Target, an OsmC family peroxiredoxin from Streptomyces: MPTRKVHVHDNGRLARVIDAGPHGLLADEPDPIGTDTGPTPVELLLAGLGACTSMTVRMYAERKGWDLTGIEVSARTAGRDGSRERIVKEVELSGRLDQQQLDGLAAIADLCPVQRMLGDTVDVRTHVTVRPAAVAAV

Starting design, a 74-residue minibinder: SVEEDEERMYEIFDELVEMVVKGEYNEEMAELLEEFRELFERLVEENPEKAKEYYKSKYIRDSIQVQLEEKLRQ

The site is mostly helical. Target residues M59, Y60, I108, L111 and P113 offer nonpolar surface, with charged R63, K64, D103, R116 and D120 alongside, and the binder meets them with helices 1 and 3. All structures and outcomes here are computed predictions, and none comes from an experiment. Each candidate edits the baseline, the best binder design so far, and is compared with it.

## Candidate 1: I64K

In helix 3, I64 rests against target L111. Lysine here is predicted to be deleterious, so isoleucine stays. No reliable binding pose emerges, plausibly because a charge is costly to bury against leucine.

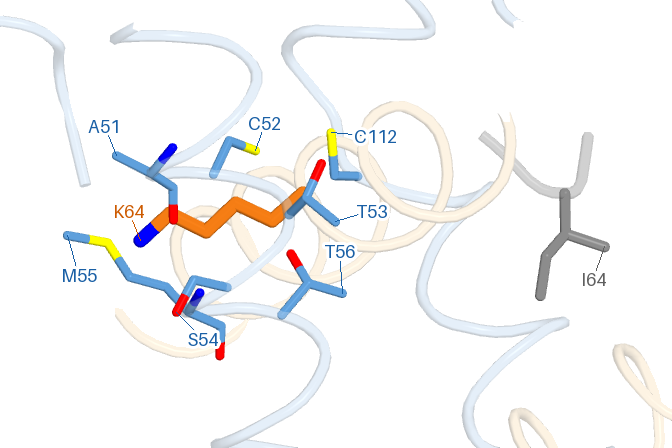
I64K overlaid on the baseline pose near target M55, T56 and C112, with the old side chain gray, the new one orange and target residues blue. The close-ups each come from a single predicted structure, whose polar contacts are dashed; a bond that most other predictions lack is treated as absent in the text.

## Candidate 2: Y10F+F13Y+D14L

In helix 1, Y10 hydrogen-bonds to target R63, F13 touches target Y60, R63 and I108, and D14 forms salt bridges with target R63 and K64. The candidate ranks worse and is dropped. Its pose is uncertain. Leucine cannot form the salt bridges, a likely cost, though any of the edits could contribute.

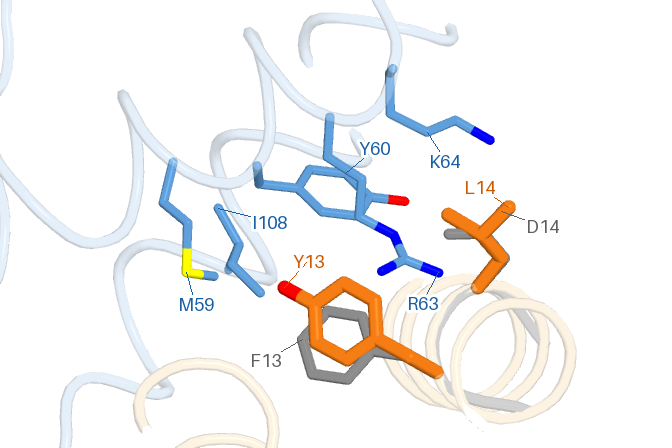
F13Y and D14L overlaid on the baseline pose, with target Y60, R63, K64 and I108.

## Candidate 3: V21Y

V21, further along helix 1, lies against target D103. The edit is expected to hurt and is not kept. The binder cannot be placed with confidence, perhaps because the ring needs more room than valine occupies.

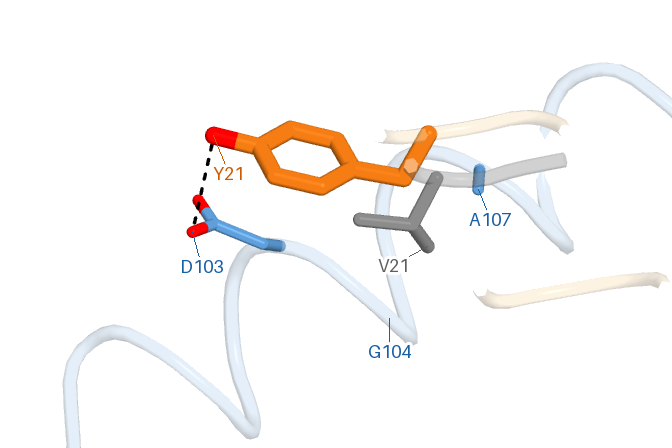
V21Y beside target D103, G104 and A107.

## Candidate 4: V17R

V17 of helix 1 contacts target Y60. Arginine ranks worse, leaving the baseline unchanged. No dependable pose results; a long, charged side chain probably suits this nonpolar contact poorly.

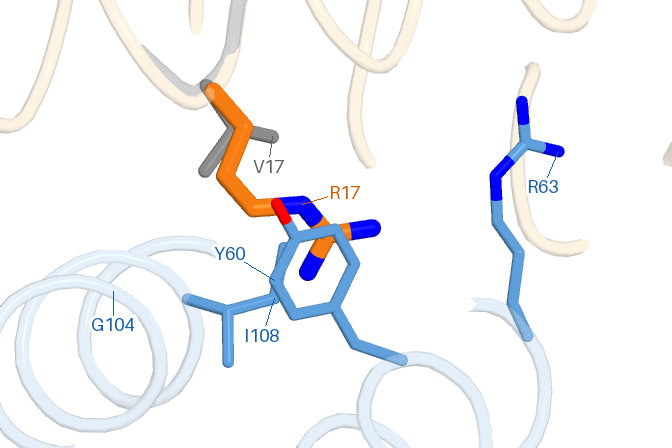
V17R overlaid on the baseline pose, with target Y60, R63 and I108.

## Candidate 5: Y59Q

Y59 in helix 3 touches target P113 and hydrogen-bonds to the backbone of target M1. The edit is predicted to be beneficial and enters the baseline. Glutamine keeps only the proline contact, but binder K56 gains a hydrogen bond to target T56, and binder I60 reaches target I108. Removing the ring may let the helix settle more closely.

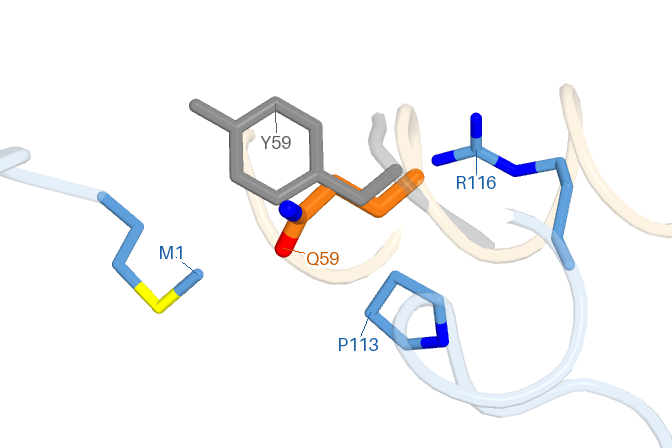
Y59Q with target M1, P113 and R116.

## Candidate 6: Y10W+E70R

Y10 lies against target R63, while E70 in helix 3 grazes target D120. The pair ranks better, and both edits carry forward. W10 keeps the arginine contact, and R70 forms a salt bridge with target D120. Replacing like charges with opposite ones is a likely benefit, although neither edit is tested alone.

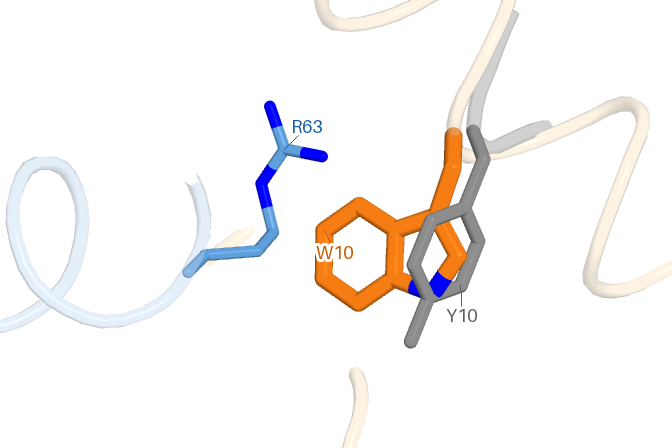
Y10W beside target R63.

## Candidate 7: W10Q+V21L+Q67N

W10 contacts target R63, V21 meets target D103, and Q67 in helix 3 leans on target L111. This combination ranks far worse and is discarded. With no trustworthy pose, the cause is unclear, though packing may suffer on both helices at once.

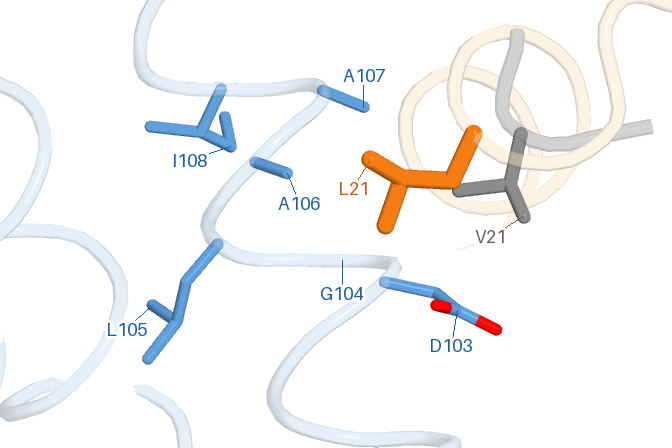
V21L overlaid on the baseline pose, with target D103, G104 and A107.

## Candidate 8: K56A

In the baseline, K56 of helix 3 rests on target M59. Alanine is predicted to be helpful and is adopted. It preserves that contact, while binder Q59 gains hydrogen bonds to target R116 and binder S63 loses its packing against that arginine. A methyl group seems sufficient beside methionine, and shedding a positive charge may suit this basic neighborhood.

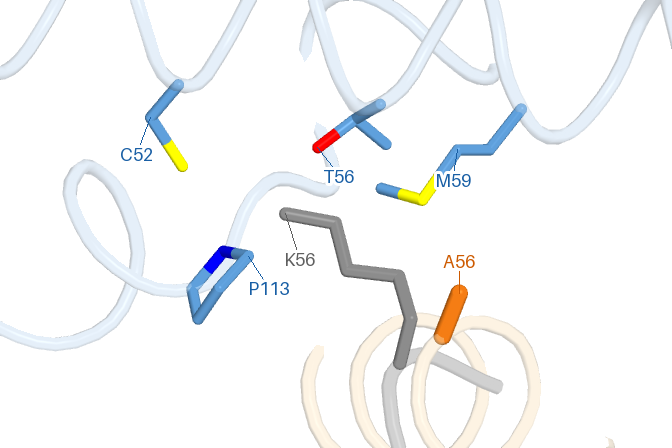
K56A with target T56, M59 and P113.

## Candidate 9: E3P

E3, at the start of helix 1, has no lasting contact with the target. Proline is predicted to be neutral, and the baseline stands. It makes no steady contact either, and a helix's first turn often tolerates proline.

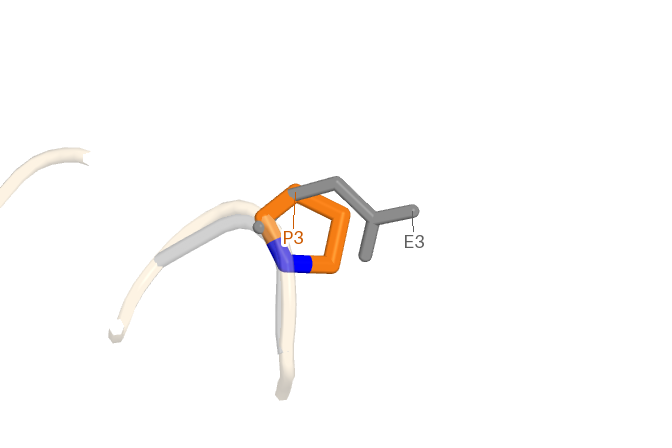
E3P, with no target residue near enough to draw.

## Candidate 10: W10Y+M19L+Q67R

W10 touches target R63 and Q67 touches target L111, while M19 in helix 1 has no regular target partner. Together the edits are expected to hurt, and none is kept. Y10 hydrogen-bonds to target R63, and R67 trades the leucine contact for a salt bridge and backbone hydrogen bond with target D110. These polar bonds may not repay the lost packing.

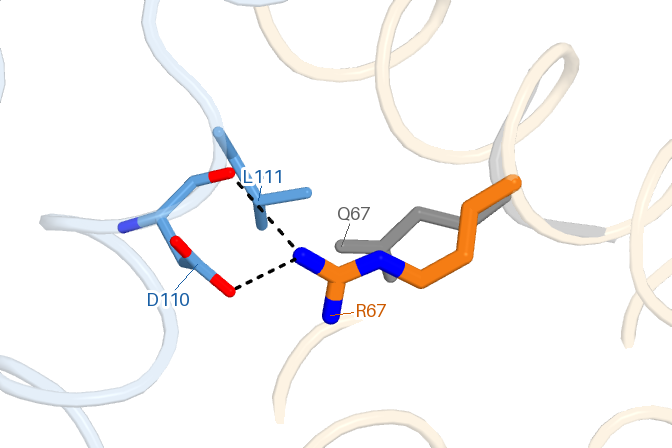
Q67R with target D110 and L111.

## Candidate 11: F13D+K52Q

F13 lies against target Y60 and R63; K52 in helix 3 has no steady contact. The pair is predicted to be harmful and is set aside. D13 forms a salt bridge with target R63, but binder D14 loses its own, and Q52 only brushes target M1. Giving up nonpolar contact between position 13 and target Y60 is a probable cost.

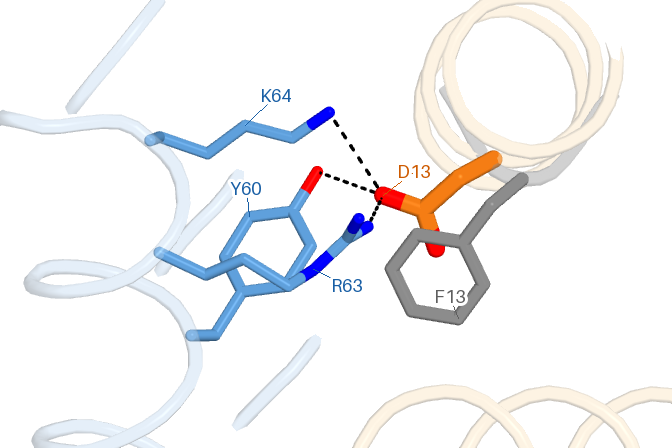
F13D with target Y60, R63 and K64.

## Candidate 12: W10Y+Q67P

W10 sits against target R63, and Q67 against target L111. The candidate ranks far worse, so the baseline holds. Y10 retains its contact, but P67 makes none, and binder R70 no longer packs against target D120. Proline lacks a backbone amide hydrogen and probably distorts helix 3.

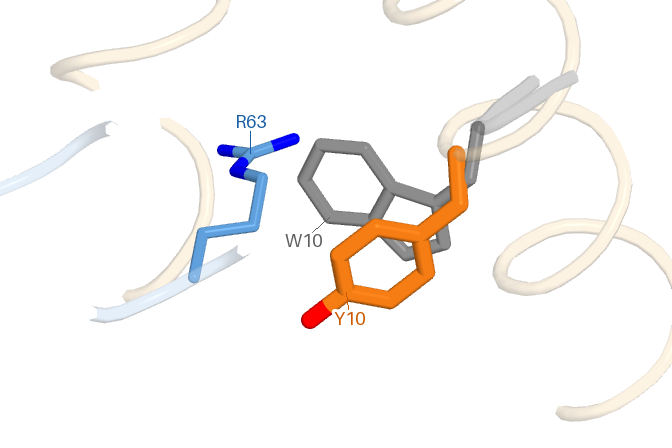
W10Y beside target R63.

## Candidate 13: W10Y+F13L+Y55E

W10 contacts target R63, F13 contacts target Y60 and R63, and Y55 in helix 3 rests on target M1. These edits are expected to help and form the new baseline. Y10 stays on target R63 and L13 on target Y60, while E55 hardly reaches target M1. Binder D14 gains a hydrogen bond to target Y60 and packing with target K64, and binder K52 now meets target M1. The smaller leucine may make room for its neighbor, but no edit can be credited alone.

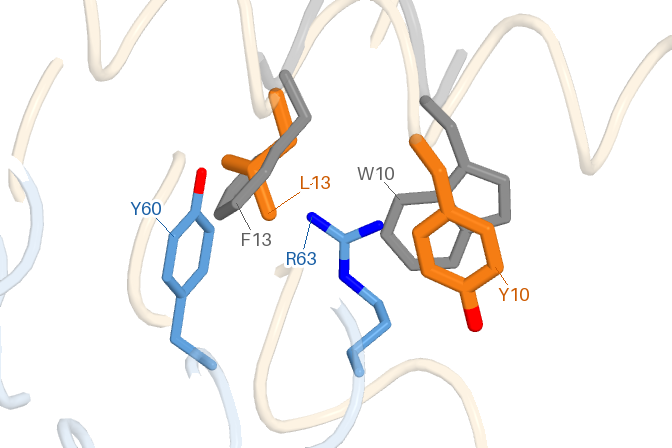
F13L and W10Y with target Y60 and R63.

## Candidate 14: I12V+E55Y+Q59D

I12 in helix 1 lacks a steady contact, E55 grazes target M1, and Q59 touches target P113 and hydrogen-bonds to target R116. The set ranks about the same and is not adopted. V12 stays off the interface, Y55 regains the methionine contact, and D59 forms a salt bridge with target R116. These apparent gains do not explain the unchanged ranking.

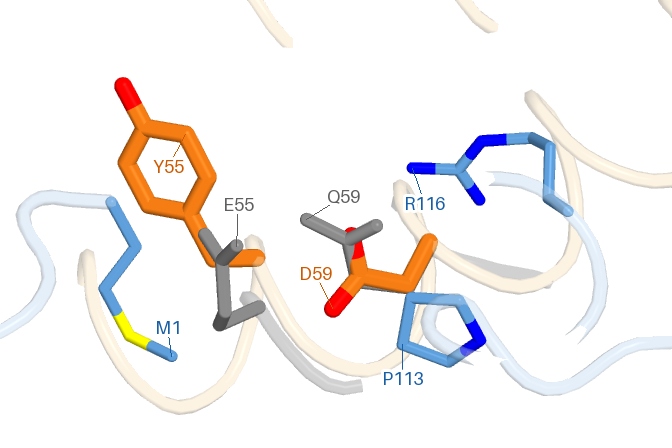
Q59D and E55Y with target M1, P113 and R116.

## Candidate 15: Q59F

Q59 lies on target P113 and hydrogen-bonds to target R116. Phenylalanine is predicted to be deleterious, so glutamine remains. The ring keeps the proline contact and the backbone hydrogen bond, but the side-chain bond to the arginine disappears. The position appears to prefer a polar, nonaromatic residue.

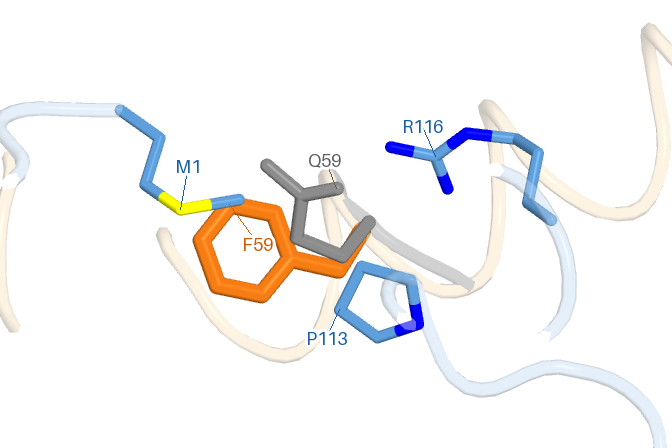
Q59F with target M1, P113 and R116.

## Candidate 16: E18R+D62P+S63L

E18 in helix 1 skims target Q100, and D62 in helix 3 skims target R116. S63 sits against target L111, hydrogen-bonding to its backbone and to target R116. The combination is predicted to be very harmful and is dropped. No convincing pose remains. A mid-helix proline and the loss of the serine hydroxyl are both plausible causes.

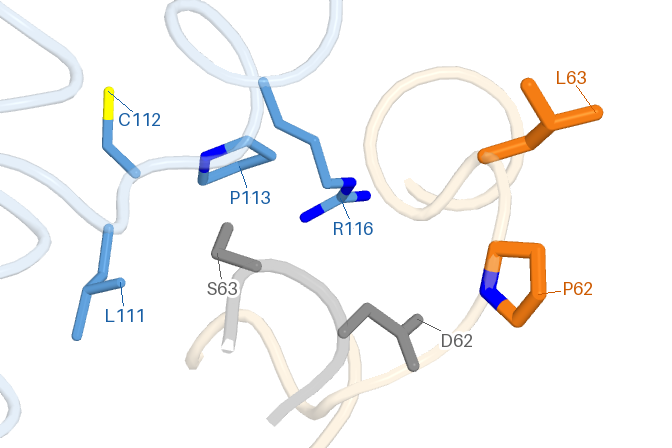
S63L and D62P overlaid on the baseline pose, with target L111, P113 and R116.

## Candidate 17: L13A+S57N

L13 presses on target Y60, and S57 in helix 3 just reaches target R63. The pair ranks worse and is not carried forward. N57 hydrogen-bonds to that arginine, but A13 and binder I60 both lose target Y60, and binder Q67 loses target L111. Alanine is probably too small to support this packing.

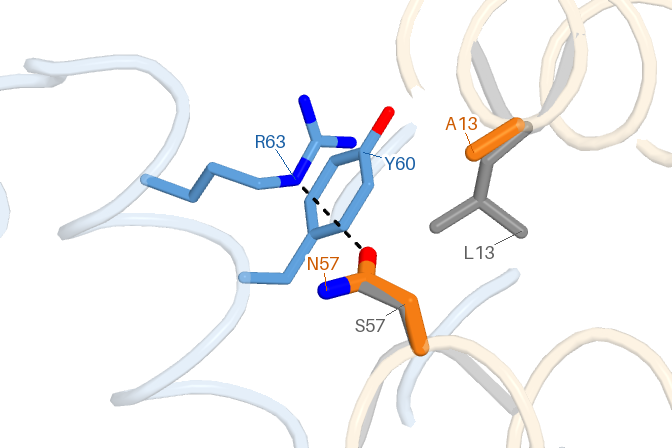
L13A and S57N with target Y60 and R63.

## Candidate 18: V21F+Q67S

V21 touches target D103, and Q67 touches target L111. The edits are expected to hurt, and the baseline is retained. F21 keeps its contact, but S67 scarcely reaches the leucine, and binder K52 loses target M1. Either the short serine or the bulky ring could be responsible.

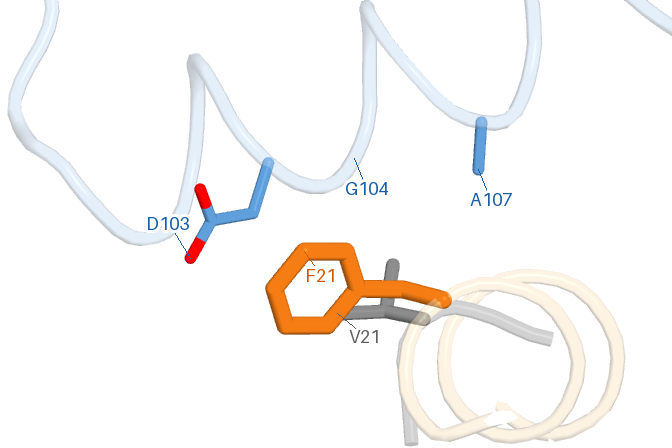
V21F with target D103, G104 and A107.

## The resulting design

The overall best is candidate 13, which carries F13L+Y55E+K56A+Y59Q+E70R relative to the start. It ranks far better than the starting design, and its interface is predicted with confidence.

Final sequence: SVEEDEERMYEILDELVEMVVKGEYNEEMAELLEEFRELFERLVEENPEKAKEYEASKQIRDSIQVQLERKLRQ

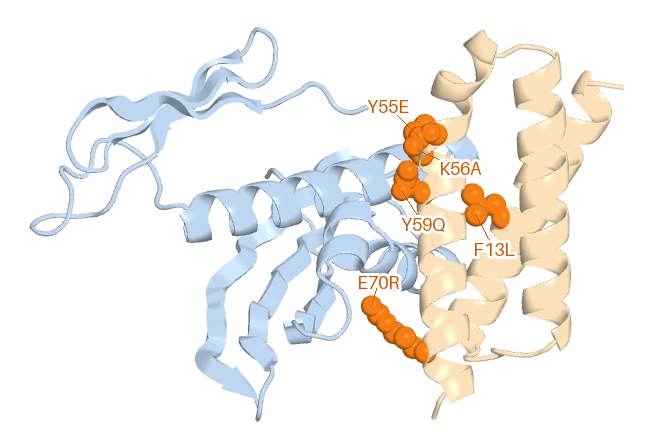
The whole final complex, with the target pale blue, the binder pale orange and side chains that differ from the start as orange spheres.

## What this target wants from a binder

On helix 1, the predictions favor moderately sized nonpolar side chains: binder L13 and V17 against target Y60, and binder V21 against target D103. The best-ranked designs also keep an aromatic residue at binder position 10 on target R63, and an acid at position 14 for target R63 and K64.

On helix 3, they favor nonpolar binder I60 and I64 on target L111, joined by the hydroxyl of binder S63 and the reach of binder Q67. Single edits support a small residue at binder position 56 and a polar, nonaromatic one at 59. A positive charge at 70, facing target D120, also looks favorable, though like the choices at 10, 13, 14, 63 and 67 it is tested only in combination.

The predictions argue against charges at the nonpolar contacts, rings at binder positions 21 and 59, proline within helix 3, and new polar bonds gained at the expense of packing on target Y60 or L111.